Interviewer: What is the target?

Designer: A bacterial HMA domain-containing protein, possibly just one domain of it. A nanobody is modeled against a site spanning helices, strands and loops.

Interviewer: The target sequence is: MYKTIVGIEGMACGMCEEHICSTIKKAFEVNKVKASRSKKCAEIITELPLDEKAVRDAIAPTGYEVTSFACVEEAPKKGFFAKLFG

The starting nanobody is: QVQLQESGGGLVQTGGSLRLSCKASGRLGDRDAMAWSRQAPGKQREFVASISWSSGSTYYSGSVKGRFTVSRDNAKETVYLQMNDLKPEDSAVYYCAAQIYRLERGLYRMTIYWGRGTQVTVSS

A model of the two together, with the target as the first chain:
């Protein structure tokens, strides 16, 4: 799984969080999406990495500003010993 | 809409190399990407590598980084996976994928198309 973390400025209320999530779900095949006003970001979980240009273009019509982009491999949840030995 | 045809799989010894190819039947645009995933028996399908069609930016899973290289030929609508230093745990069916963004009634919508897969078997 991949986690895409998108910095977003301009989310003033809870409806803005829903608007960002709805926009992302309409544009991409996602496993999970969550937007946070307090963290000023959206986190998107997908099977394949998302292209930065595609993400920025999908969010642009909302009028919110994308401030940052990162896409990282979502490591499986494993115990400390599994990580140490494996 | 988009059909994907993988080729290049086969049997190889540990430490060997293979090159996979995947041709898309349609044109890919500047928001599109192609990718490789794999599935071993009894396991979930896992991401291997991807390449953004316009920028050529690449992503690799940690398990293949440094050994596998994804590349593209835009003119041929083809993505490649060069697999070096192959290990028995790399044995799987390798699937090609295309992430295609299309404009539908003023909104972009992404669709993922999957190939039929090609078998890679690495003997010890």
């Amino acid at each position: 799984m991949y986690k895409t973390i998108v910095g977003i400025e301009g989310m003033a209320c809870g409806m803005c969080e829903e608007h960002i999530c709805s926009t992302i779900k309409k544009a991409f095949e996602v496993n999970k999406v969550k937007a946070s006003r307090s963290k000023k970001c959206a986190e998107i979980i997908t099977e394949l990495p998302l292209d930065e240009k595609a993400v920025r273009d999908a969010i642009a019509p909302t009028g919110y500003e994308v401030t940052s982009f990162a896409c990282v491999e979502e490591a499986p949840k494993k115990g400390f010993f599994a990580k140490l030995f494996g | 809409q988009v059909q994907l045809q993988e080729s290049g799989g086969g049997l190889v010894q540990t430490g060997g190399s293979l090159r996979l190819s995947c041709k898309a039947s349609g044109r890919l645009g500047d928001r599109d990407a192609m990718a490789w995933s794999r599935q071993a028996p009894g396991k979930q399908r896992e991401f291997v590598a991807s390449i953004s069609w316009s920028s050529g930016s690449t992503y690799y899973s940690g398990s293949v980084k440094g050994r596998f290289t994804v590349s593209r030929d835009n003119a041929k609508e083809t993505v490649y996976l060069q697999m070096n230093d192959l290990k028995p745990e790399d044995s799987a069916v390798y699937y090609c994928a295309a992430q295609i963004y299309r404009l539908e009634r003023g909104l972009y919508r992404m669709t993922i198309y999957w190939g039929r897969g090609t078998q890679v078997t690495v003997s010890s």

How do they meet?

Designer: Numbering each chain sequentially, without an antibody scheme, the binder's CDRs and framework gather around target L48 and P49. CDR1 reaches target K53 and D57, and CDR3 lies against target F28. All structures and binding effects here are computed estimates, untested by experiment. Each round mutates the template, meaning the best design so far.

Interviewer: Can I order A35G without worrying about losing binding?

Designer: No, predicted binding drops. A35, in the binder's CDR1, rests its methyl group against target L48. Glycine removes that group, and the variant has no reliable placement on the target, suggesting that even this small contact matters. Alanine stays.

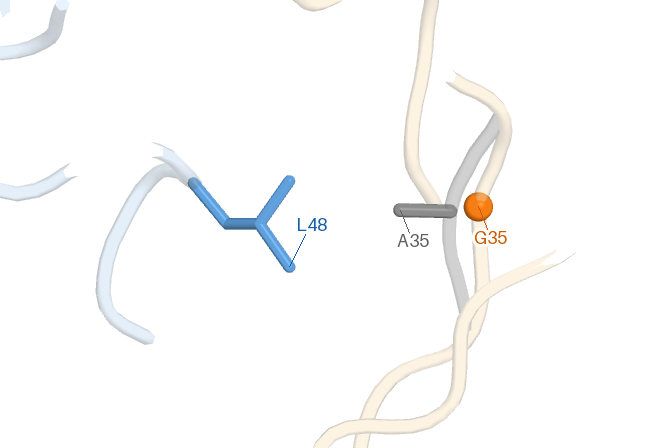
A35G overlaid on the template's pose beside target L48, with the old side chain gray, the new orange and target residues blue. Each close-up shows one of several predicted models, with close polar atoms joined by dashes; the text goes by what most predictions agree on, which may be fewer bonds.

Interviewer: Could you tell me if M110I makes this a weaker binder?

Designer: Yes, far weaker in the prediction, so it is dropped. In CDR3, M110 leans on target F28 and forms a backbone-to-backbone hydrogen bond with target A27. With isoleucine, the binding geometry is uncertain. Its branch next to the backbone may interfere with that close pairing.

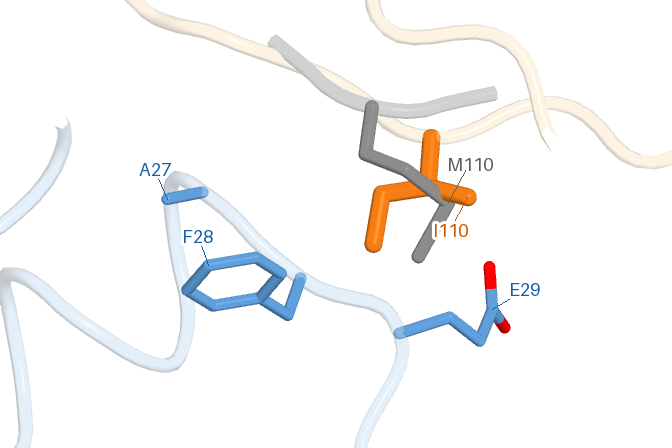
M110I with target A27, F28 and E29.

Interviewer: What do R31T and Q99W together do to affinity?

Designer: They lower predicted affinity sharply, and neither is kept. CDR1's R31 contacts target A54 and forms a salt bridge with target D57, while CDR3's Q99 sits against target L48. No dependable complex emerges. Threonine gives up the charge and tryptophan may be too bulky, but their effects cannot be separated.

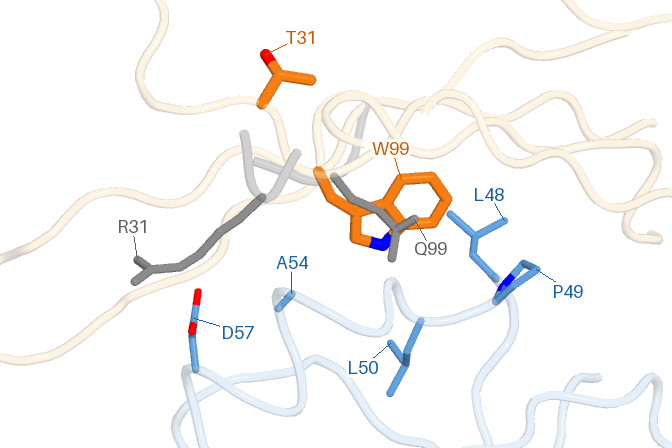
R31T and Q99W overlaid on the template's pose, near target L48, P49, A54 and D57.

Interviewer: Can I order Y59L without losing binding?

Designer: No, binding is expected to fall. The ring of Y59, in CDR2, spans target Y2, P49 and C71. The leucine variant cannot be placed with confidence, so a hydrophobic side chain may be insufficient without the ring's breadth. Tyrosine stays.

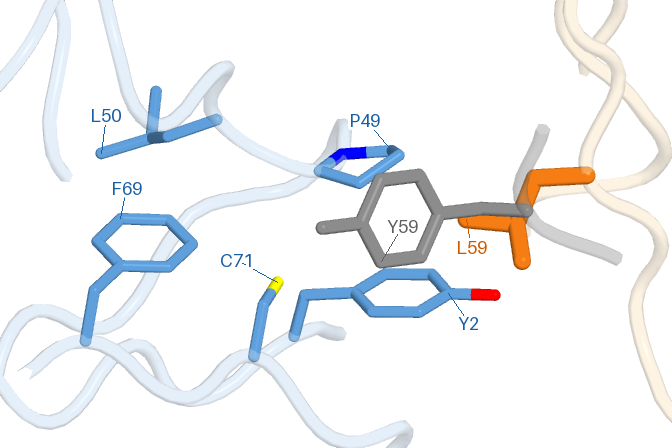
Y59L with target Y2, P49 and C71.

Interviewer: I wonder whether M110Q weakens the binder.

Designer: It is predicted to be stronger, in fact, and becomes the template. Glutamine keeps the backbone bond to target A27 and the packing against target F28, although binder I112 loses its backbone hydrogen bond to target E29. Like methionine, glutamine is unbranched near the backbone, which may be why it fits. The contacts don't explain the gain.

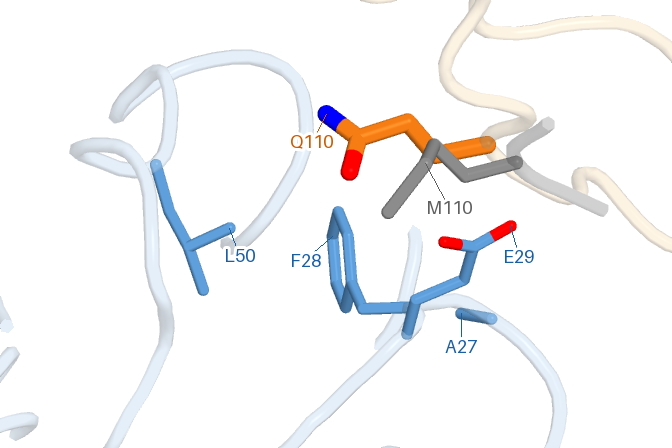
M110Q with target A27, F28 and E29.

Interviewer: What does S50T do to affinity?

Designer: It lowers computed affinity greatly, so serine stays. S50, in CDR2, only grazes target P49, and the threonine variant finds no convincing pose. Perhaps there is no room for the added methyl, though such a light contact says little about the cause.

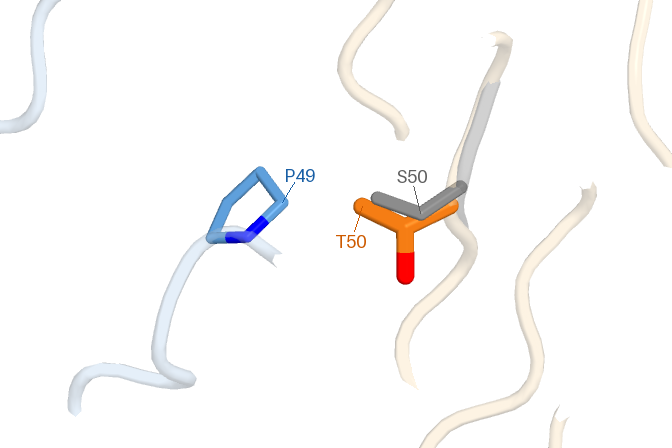
S50T with target P49.

Interviewer: Is I112R safe to order?

Designer: No, predicted binding drops steeply, and it is discarded. CDR3's I112 nestles against target E29 and L48. Arginine could in principle pair with that glutamate, but no trustworthy arrangement appears. I infer that compact, nonpolar packing matters more here than opposite charge.

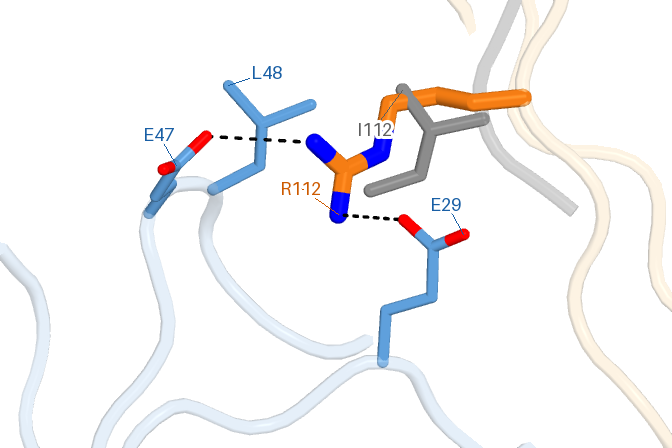
I112R with target E29, E47 and L48.

Interviewer: Do Y59K and T111V make a weaker binder?

Designer: Yes, weaker as modeled, so the template stands. Lysine retains the tyrosine's contact with target P49 but loses target Y2 and C71. CDR3 position 111 just brushes target E29 with either residue, and binder R31 stops packing against target K53. Losing the ring is a plausible cause, though this round doesn't isolate it.

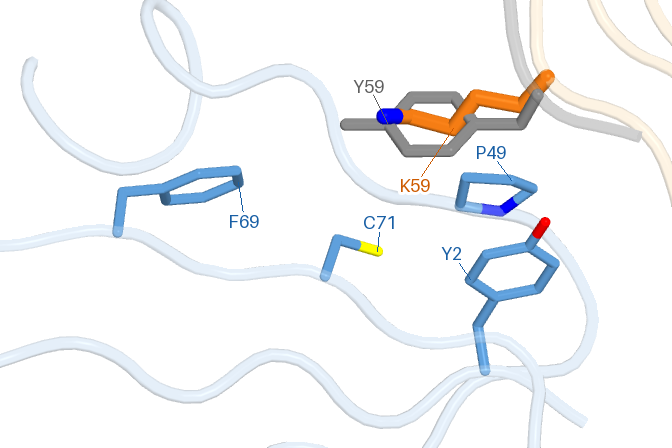
Y59K with target Y2, P49 and C71.

Interviewer: What does D30S do to affinity?

Designer: Nothing meaningful; predicted affinity holds steady. In this template, CDR1's D30 only skims target D51 and K53, and serine still skims the lysine. The charge seems dispensable, but without a gain the mutation is not carried forward.

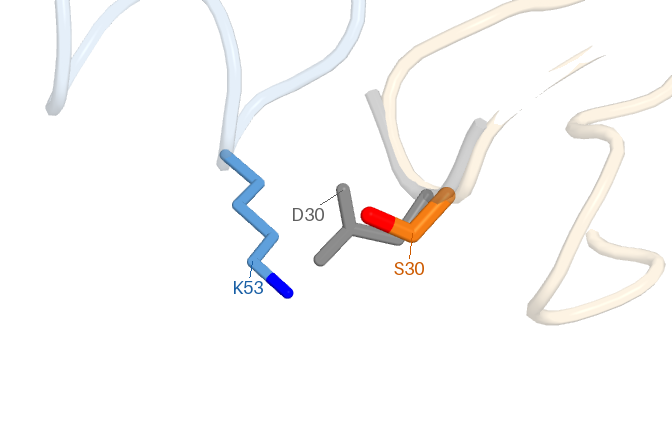
D30S with target K53.

Interviewer: Can I order S52G with S57T without sacrificing binding?

Designer: Yes, binding is predicted to improve, and both CDR2 mutations enter the template. Binder S52 has a marginal contact with target D51, while glycine has no lasting one. Binder position 57 makes no persistent contact before or after. The contacts leave the gain unexplained; a change in loop shape is one possibility.

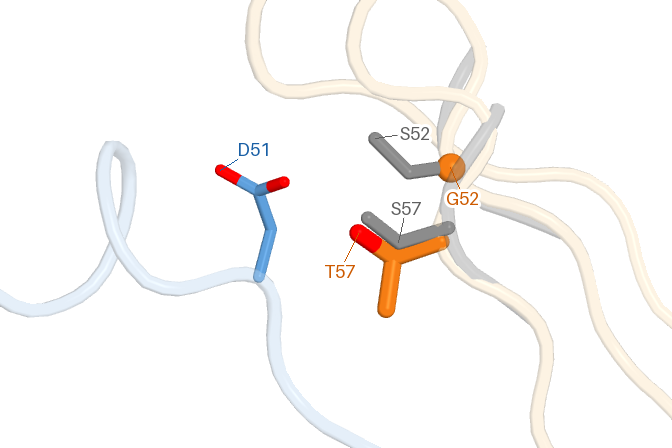
S52G and S57T with target D51.

Interviewer: Would R31M with Q99W weaken the binder?

Designer: Yes, severely, by the prediction, and both are dropped. Binder R31 now lies along target K53, A54 and D57, salt-bridging the last. Binder Q99 touches target L48 and hydrogen-bonds to the backbone of target P49. The variant has no credible pose. Both rounds containing Q99W fare badly, but both also remove the arginine, so blame remains open.

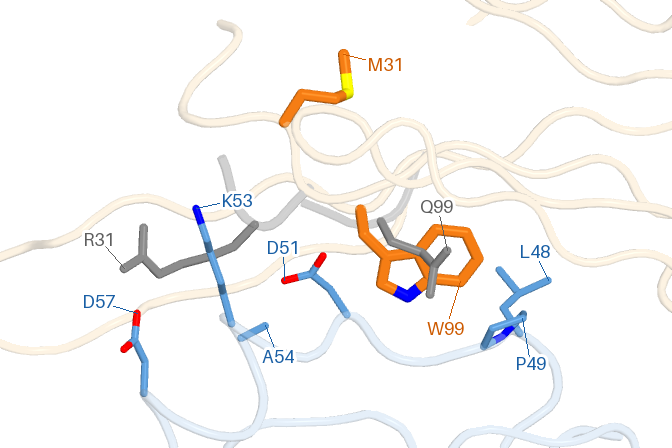
R31M and Q99W overlaid on the template's pose, near target L48, P49, K53 and D57.

Interviewer: How do Y59I and Y101H affect affinity?

Designer: They lower modeled affinity, so neither stays. Isoleucine keeps target Y2 and P49 but misses C71. CDR3's Y101 meets target F28 and A54 and hydrogen-bonds to the target backbone at A54 and A58; histidine keeps only the A54 packing. Binder R31 also loses packing against target D57, while binder I112 regains its bond to target E29. Both smaller side chains cover less surface, which may explain the decline.

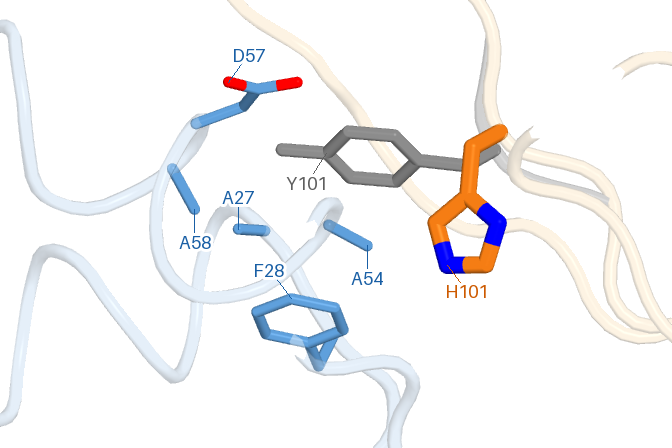
Y101H with target F28, A54 and A58.

Interviewer: Can I order Y101L without worrying about binding?

Designer: Yes, binding is expected to improve, and this becomes the template. Leucine gives up the tyrosine's hydrogen bonds but holds on to target F28 and A54. Meanwhile Y108, also in CDR3, settles against target D57 and A58. Leucine may satisfy the nonpolar patch while leaving room for that second tyrosine.

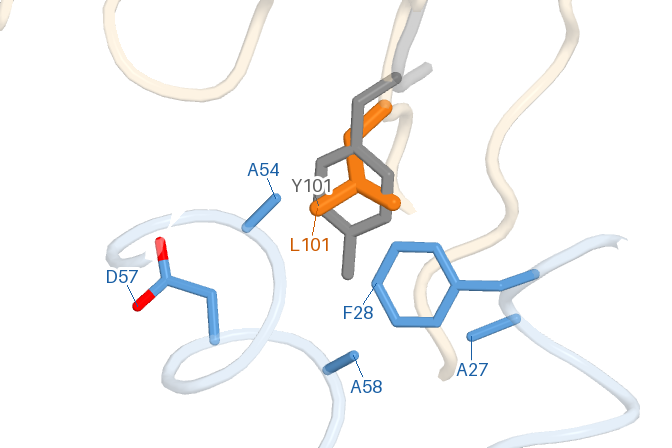
Y101L with target F28, A54, D57 and A58.

Interviewer: Might R31S with Q110M make it weaker?

Designer: Not weaker, just about equivalent in the prediction, so the template is unchanged. Serine loses the salt bridge but hydrogen-bonds to target K53 and D57, and removes a positive charge from beside that lysine. Methionine keeps glutamine's contacts with target A27 and F28. Binder Y108 gains target P61, while binder L101 loses target F28. These changes may offset one another.

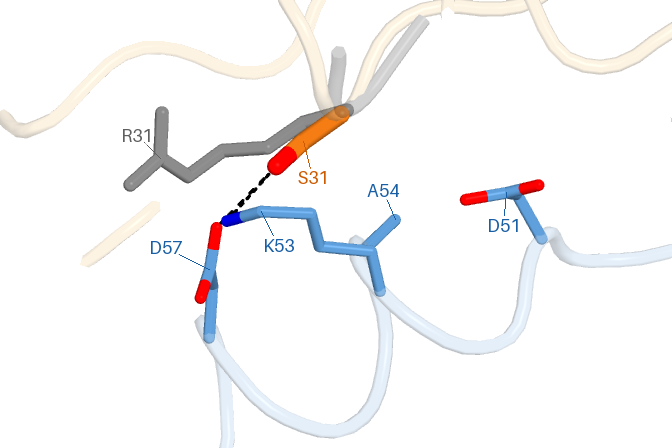
R31S with target K53, A54 and D57.

Interviewer: What do D32E and S50M do to affinity?

Designer: They lower predicted affinity greatly and are rejected. CDR1's D32 scarcely reaches target D51. The longer glutamate touches target A54 and salt-bridges target K53, but approaches the target's negative D51 and D57. At binder position 50, a faint contact with target P49 becomes packing against P49 and D51. Binder Y59 gains hydrogen bonds and Y108 gains packing, while binder D30 and R31 lose packing against target K53. Charge repulsion or crowding may outweigh the added contacts.

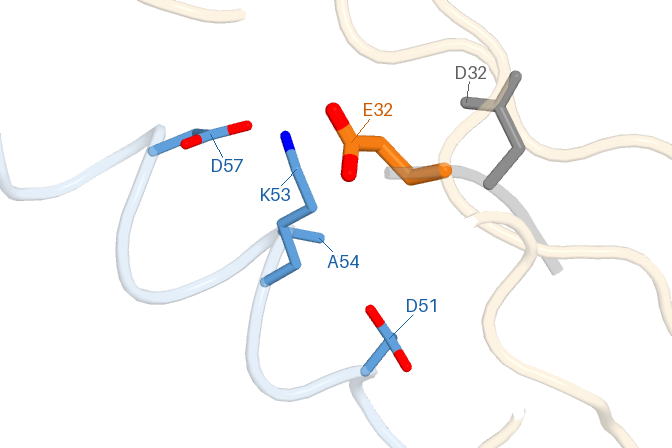
D32E with target D51, K53, A54 and D57.

Interviewer: Can I order Y59R and keep binding?

Designer: No, computed binding falls sharply, so tyrosine stays. Arginine retains target P49 and C71 and adds a hydrogen bond to the latter's backbone, but loses target Y2. A flexible, charged side chain seems a poor substitute for a ring on this largely nonpolar patch.

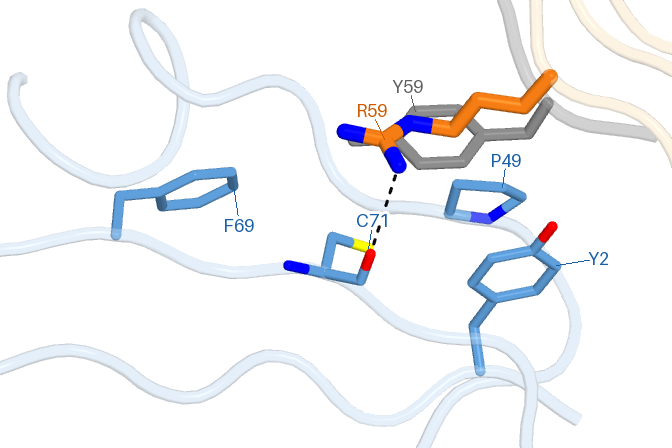
Y59R with target Y2, P49 and C71.

Interviewer: Does D32G make a weaker binder?

Designer: Yes, it is predicted to be far weaker, and is not kept. Binder D32 hardly contacts target D51, yet the glycine variant has no well-defined pose. Direct contacts don't account for this; glycine might loosen CDR1.

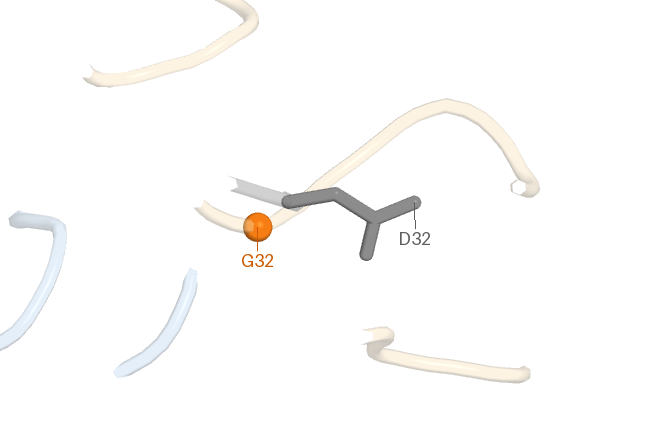
D32G overlaid on the template's pose, with no target residue close enough to draw.

Interviewer: Which design is best overall?

Designer: The one carrying M110Q, S52G, S57T and Y101L. It has a confidently modeled interface and is predicted to bind far better than the start.

Its sequence is: QVQLQESGGGLVQTGGSLRLSCKASGRLGDRDAMAWSRQAPGKQREFVASIGWSSGTTYYSGSVKGRFTVSRDNAKETVYLQMNDLKPEDSAVYYCAAQILRLERGLYRQTIYWGRGTQVTVSS

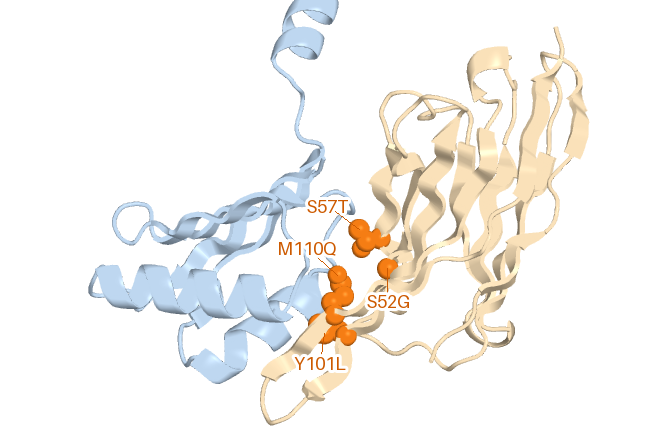
The final complex, target pale blue and binder pale orange, with side chains that differ from the start as orange spheres.

Interviewer: What does this target want from a binder?

Designer: The predictions favor close packing around target L48, supplied by binder A35, F47, Q99, I112 and W114, and a tyrosine at binder position 59 to span target Y2, P49 and C71. Beside target F28, they favor leucine at binder position 101 and glutamine at 110, whose backbone pairs with target A27. Binder Y108 and R31 cover the target helix around D57, although hydrogen-bonding serine can replace the arginine, at least alongside Q110M. In CDR2, G52 and T57 are favored as a pair.

They disfavor replacing binder Y59 with an aliphatic or charged residue, and placing isoleucine at 110, arginine at 112, or glycine at 32 or 35. Enlarging binder S50 also looks risky, as does tryptophan at 99, though that appears only with other mutations. Light contact does not make a position free to change, and extra contacts do not guarantee better predicted binding.